# Side-chain replacements in a minibinder against MCEE

A phenylalanine on a strand of the target faces helix 3 of a 94-residue minibinder, in a site bordered by an acidic loop and an arginine-rich helix. The target is MCEE, a member of the glyoxalase/bleomycin resistance protein/dioxygenase family. All structures and affinity changes here are computed, not measured.

Target sequence: MGAVDHVGIASESIESAMAFWEILGFVPLQTHVNDEQGVKIKMLESPGSPTRIELLEPLGPDTPVGRFISRRGAGIQQLAIRVENIEESIARLVESGVRMVDQRPANGTEGSRIAFVHPSSTGGVLVELVEHAD

Starting binder sequence: SREERARAVHEAFRRFVAEAEAESAKAGSSAEAQARVVRRFFEELRRVAEREGIPLDNIRFLVAMALMEIIDLLPNLPPEELQRLKEEILGRRQ

Modelled complex:
């Protein structure tokens, strides 16, 4: 059974995007800069939701998020779906003809494992499967 | 420096996109030709990461975005072969 873990939102500026989410009661967590991936990340939590909002600001136009904005505009860049067994989930998706970006799990944050689903199979959204570490 | 490390990784990504676009523009591009573009990219990423001391987990999102570009630009490379190239050169954890 899958659940939405977080929604990644590409924005030209985290600062300008924050006002809307704060009005709705989302609270910012620590801002993180990942220079190697070329992105500034701010995770937002709400007391009323187990789903987090992940704001993504590119550090430059020739970065993955920068290229996303150039092609698609600012907006939802990814949906992360929490799964209990990522290998089983990948196998079911592949058997159903779903295009996977990752055919096997890769390392995520805090010991999690992840695999991306290609947007052509999801109606245009980059879906990240995530299995949390125990 | 962090800025120099990040620049090296992003330069590798930029060169990959240019090479993939050039290969995709060729009539009759073969699976082998597409595999060579991908292999060169993964090997360059590994070399840069080792030289600069960058854990490969820190570039995971960039790798995922690169794989998405590969699928769209280099469609004659079977998905399982692409995955095996990634695992061979960049490794995997399970």

Each trial is compared with the parent, the best design so far, and its replacements carry forward only if predicted affinity rises. Residues belong to the binder unless marked as the target's.

## Helix 3 and the acidic loop

In trial 1, R60Y lowers predicted affinity. R60, on helix 3, lies against target A106 and I114 and hydrogen-bonds to the backbone of target N107. The tyrosine variant cannot be placed reliably, perhaps because a rigid ring cannot reproduce arginine's flexible reach.

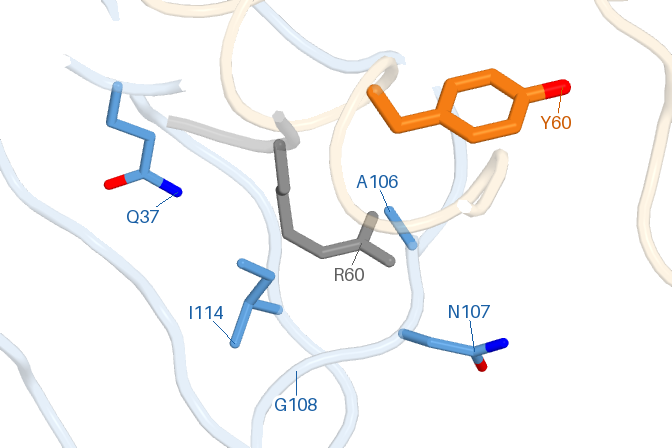
R60Y near target A106, N107 and I114, with the old side chain gray, the new one orange and target residues blue. Dashes in these pictures mark polar contacts in a single prediction; the discussion ignores those that don't recur across predictions.

Trial 2 makes H10R, and predicted affinity falls. From helix 1, H10 hydrogen-bonds to the backbone of target D35, E36 and G38 and touches target Q37 and T63. The pose with arginine is uncertain, so a positive charge beside the acidic loop brings no evident benefit.

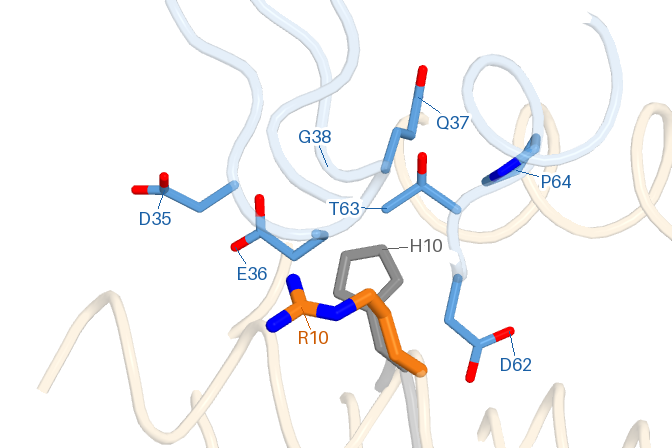
H10R beside target D35, E36, G38 and T63.

H10Y/V17Q, in trial 3, also gives lower predicted affinity. The pair removes both the hydrogen-bonding histidine and a helix 1 valine that rests on target R67. No dependable pose emerges, and neither replacement can be blamed alone.

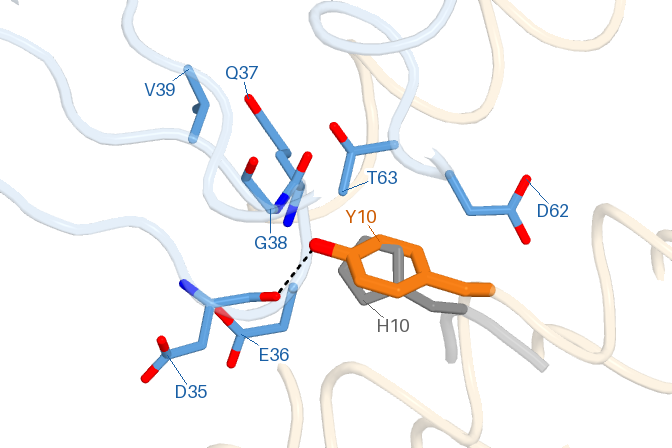
H10Y beside target D35, E36, Q37 and G38.

With F61R in trial 4, predicted affinity is much higher, and this variant becomes the parent. F61 on helix 3 contacts target Q37, P64, V65, Q77 and F116, whereas arginine only grazes target Q37, N107 and G108. The binder shifts, bringing F13 onto target D62 and T63 and breaking the salt bridge from R5 to target E36. Arginine's sparse contacts do not explain the gain, which may come from the new seating.

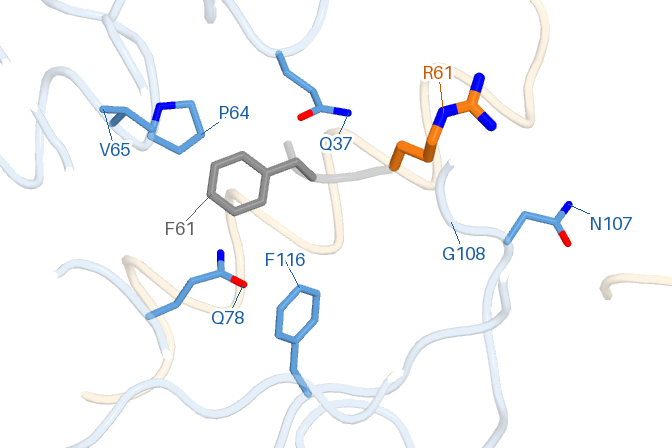
F61R among target Q37, P64, N107, G108 and F116.

## Along helix 3 and the tail loop

Trial 5 introduces L62N/I71R, which lowers predicted affinity. Position 62 keeps its contact with target P64 but loses target Q37. Position 71 leaves target H118 and P119 for backbone hydrogen bonds with target R99 and M100, and the pose moves. Repulsion between the new arginine and target R99 could contribute, as could the lost nonpolar packing.

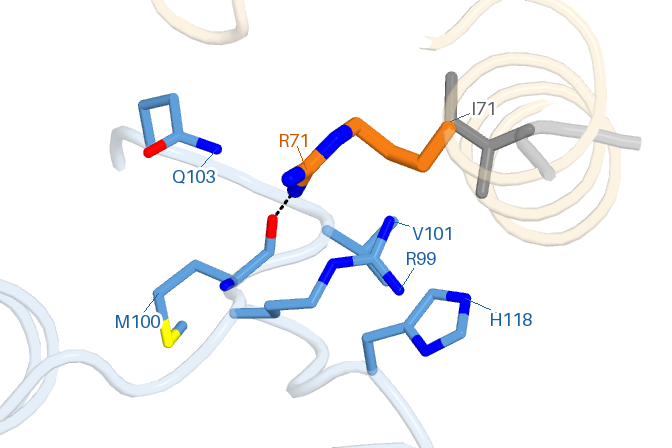
I71R near target R99, M100 and H118, with the old binder laid onto the new pose.

In trial 6, H10R/I71L leaves predicted affinity about the same. In a shifted pose, R10 keeps the hydrogen bond to the backbone of target D35, loses that to target E36 and touches target L59. L71 stays against target H118 and reaches target V101. Arginine at position 10 is thus tolerated here, unlike in trial 2, possibly owing to F61R or the accompanying leucine.

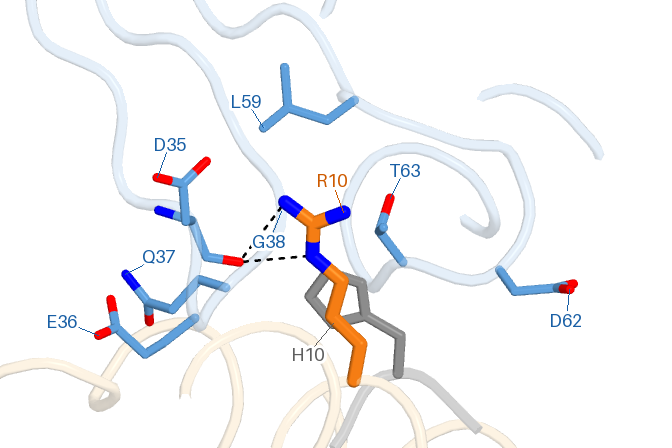
H10R near target D35, E36, L59 and D62.

A64N/R93S raises predicted affinity in trial 7, and both replacements carry forward. Position 64 rests against target F116 before and after. In the tail loop, serine preserves the contacts with target A106 and N107, hydrogen-bonds to the latter's backbone, and removes a positive charge near target R113. Elsewhere, M65 gains contact with target V65 and Q77, and A66 with target P64. Relief of repulsion is plausible, but neither replacement is tested alone.

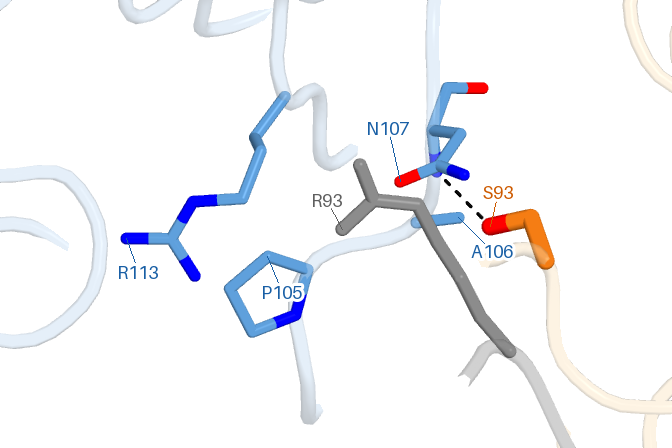
R93S beside target A106, N107 and R113.

## The flanks on helices 1 and 4

For P79W, in trial 8, predicted affinity is much lower. Proline on helix 4 contacts target R99 and H118, and tryptophan adds target M100 and V101. However, M65 and A66 lose the contacts they gained in trial 7, suggesting that bulk at this edge unsettles helix 3.

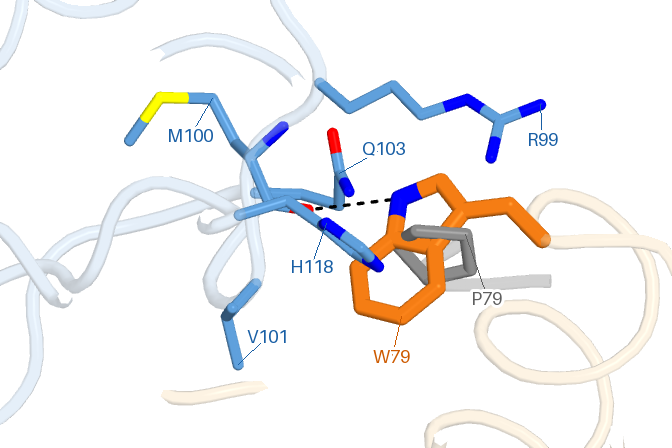
P79W beside target R99, M100, V101 and H118.

Trial 9 tests E21D, and predicted affinity drops sharply. Both acids form a salt bridge from helix 1 to target R67, so that contact does not explain the result. The shorter side chain may require an adjustment elsewhere, since A66 leaves target P64 and L67 leaves target F116.

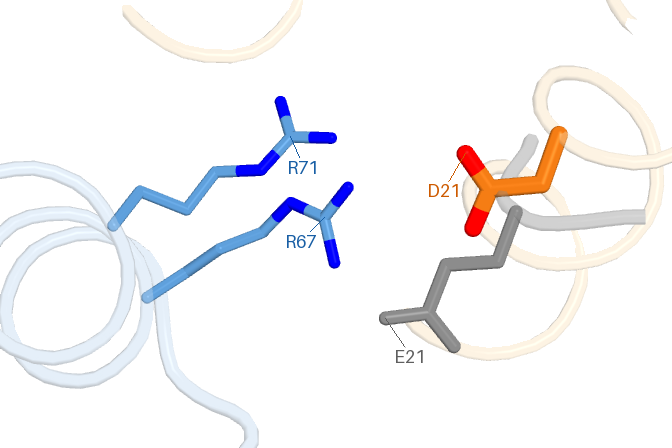
E21D near target R67 and R71.

In trial 10, R5F/Q94R gives much lower predicted affinity. In the parent, R5 on helix 1 only brushes target E36, and the terminal Q94 only brushes target N107. The variant has no reliable pose, and such light contacts do not account for the size of the loss.

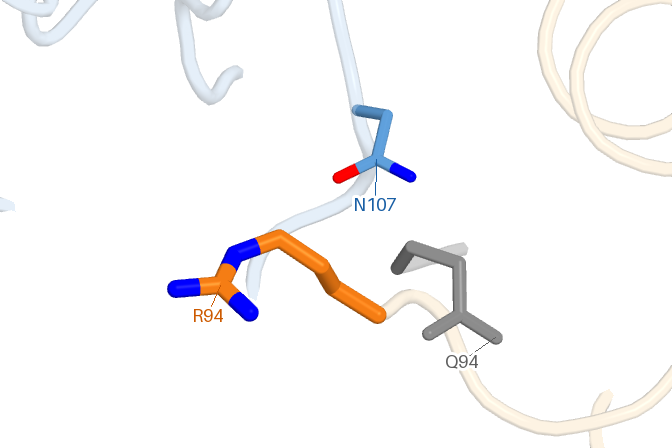
Q94R beside target N107.

R92Q/Q94H, in trial 11, has little effect on predicted affinity. Glutamine at 92 removes a positive charge near target R104 but finds no lasting contact, while histidine at 94 settles against target N107. Removing a like charge from the tail therefore does not guarantee a gain.

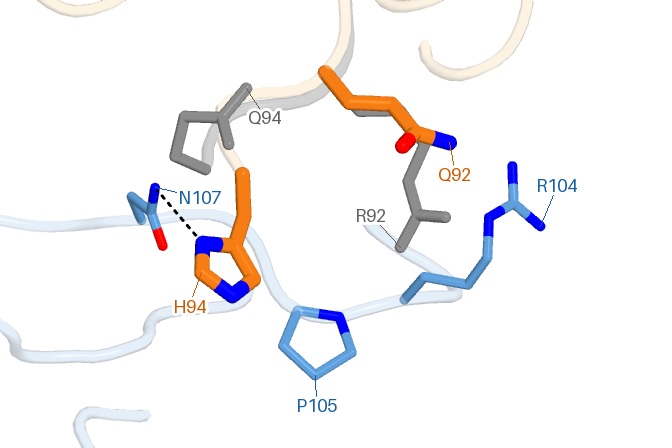
R92Q/Q94H near target R104, P105 and N107.

With E21V in trial 12, predicted affinity is lower. Valine cannot form the salt bridge and scarcely reaches target R67. The penalty is nonetheless smaller than with aspartate, so charge alone is not the explanation. Both variants lose the contact between A66 and target P64, hinting that glutamate helps maintain the binder's seating.

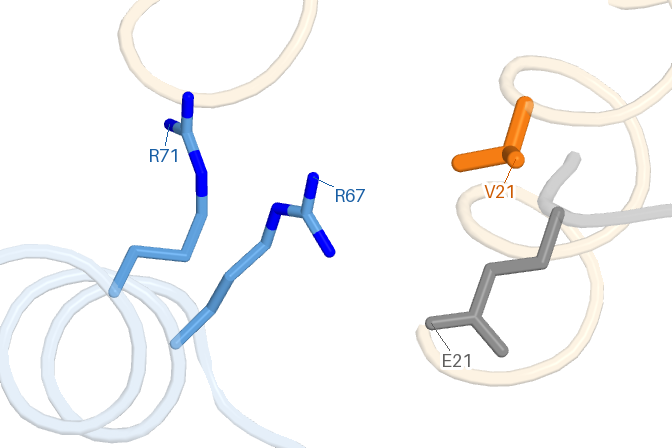
E21V near target R67 and R71.

Trial 13 combines F13E/L82G, and predicted affinity falls steeply. F13 covers target D62, T63, P64 and R67, while L82 on helix 4 lightly touches target V101. The variant's placement is uncertain. An acid near target D62 and a flexible glycine within a helix are both possible causes.

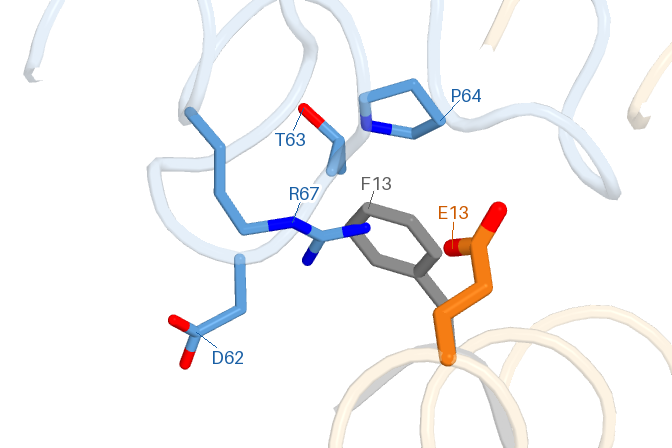
F13E beside target D62, T63, P64 and R67.

In trial 14, P79E/Q94N leaves predicted affinity essentially unchanged. E79 forms a salt bridge with target R99 and a hydrogen bond with target H118, where proline only packed, and N94 loses the faint contact with target N107. The new polar bonds may merely repay the cost of shedding water.

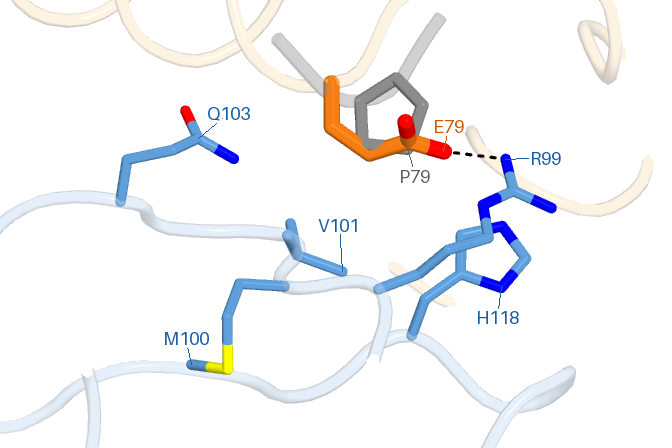
P79E beside target R99, M100, V101 and H118.

V9Y makes predicted affinity much lower in trial 15. V9 on helix 1 sits against target E36, and the tyrosine variant yields no trustworthy pose. The ring may be too large for the space beside the acidic loop.

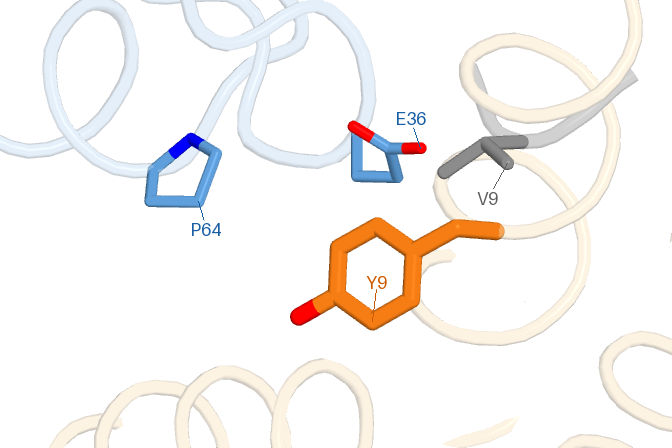
V9Y near target E36 and P64.

## The nonpolar patch and its surroundings

Trial 16 makes M68W/Q83G, and predicted affinity is higher, so the pair enters the parent. On helix 3, tryptophan retains methionine's contacts with target F68, R72, P119 and L126, and adds packing and a backbone hydrogen bond at target Q77. On helix 4, glycine gives up glutamine's hydrogen bonds to the backbone of target Q103 and R104, while L82 closes onto target V101. The indole plausibly fills the patch better, although its effect is not isolated.

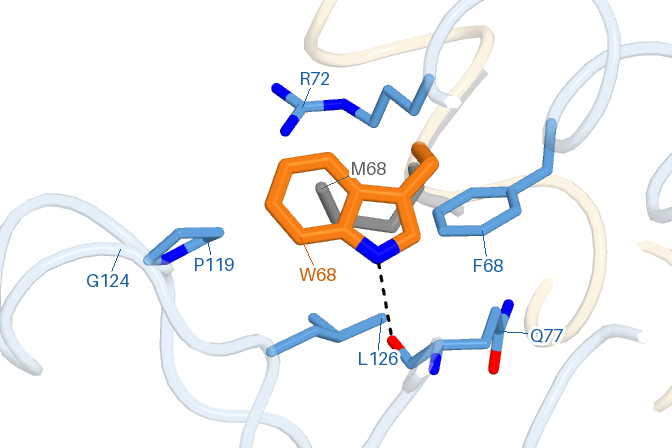
M68W among target F68, R72, Q77, P119 and L126.

With A66G/L82V in trial 17, predicted affinity holds about steady. Glycine loses most of alanine's contact with target P64, and valine takes over leucine's contact with target V101. Contacts gained elsewhere, including V17 with target R67, may offset the smaller side chains.

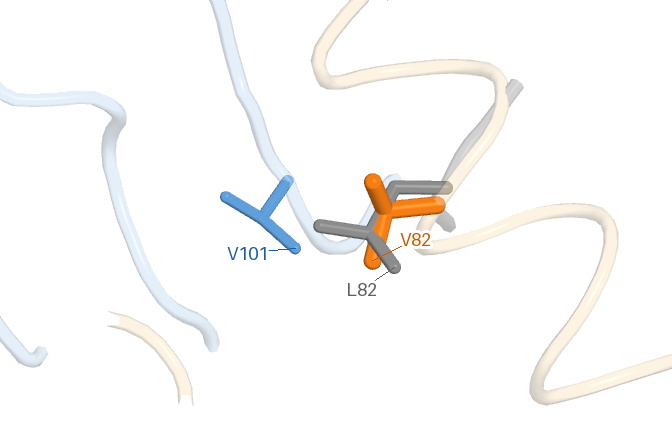
L82V beside target V101.

In trial 18, A6K/F13H produces no clear change in predicted affinity. Lysine on helix 1 rests against target D35, as alanine does. Histidine keeps the ring contacts with target T63 and P64 and hydrogen-bonds to the backbone of target D62, but loses target R67. A polar ring appears acceptable in this pairing.

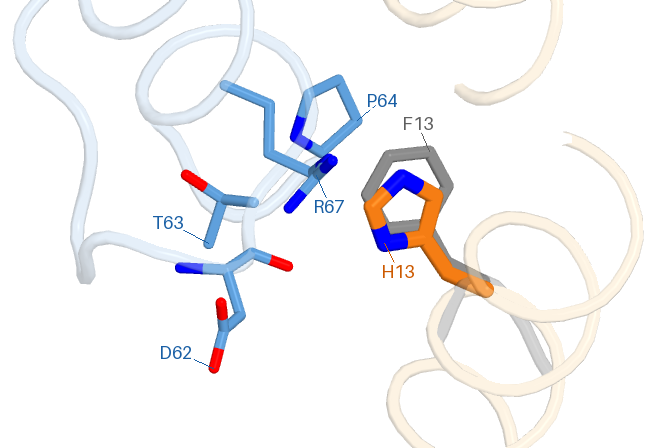
F13H beside target D62, T63, P64 and R67.

## The interface as a whole

The best design is the trial 16 variant, carrying F61R/A64N/M68W/Q83G/R93S, with much higher predicted affinity than the start.

Final binder sequence: SREERARAVHEAFRRFVAEAEAESAKAGSSAEAQARVVRRFFEELRRVAEREGIPLDNIRRLVNMALWEIIDLLPNLPPEELGRLKEEILGRSQ

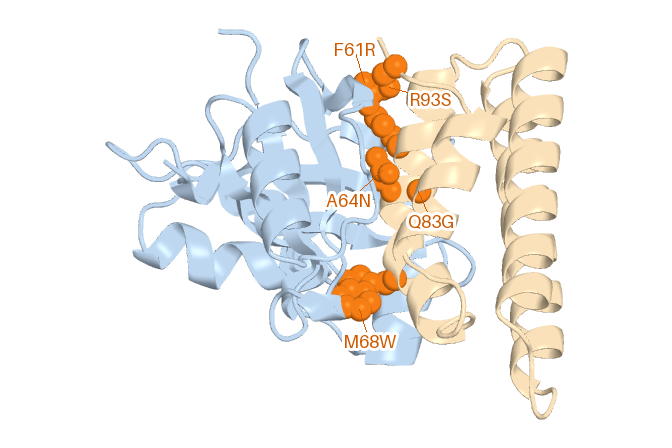
The final complex, with the target pale blue, the binder pale orange and side chains that differ from the start as orange spheres.

The predictions favor a binder whose helix 3 lays nonpolar side chains at 65, 67, 68 and 71 across target P64, V65, F116, P119 and L126, with acids at 69 and 72 facing the target's arginine-rich helix. Arginine over phenylalanine at 61 is the only gain traced to a single replacement. Tryptophan at 68 is favored together with glycine at 83, and asparagine at 64 together with serine at 93.

Around this core, the predictions support keeping arginine at 60, a compact valine at 9, a ring at 13 and glutamate at 21. Histidine is the safer choice at 10, where tolerance of arginine depends on context. They disfavor large aromatics at 9 and 79, tyrosine at 60, and aspartate or valine at 21. On the weaker evidence of paired replacements, they also argue against an acid at 13 beside target D62 and a positive charge at 71 beside target R99.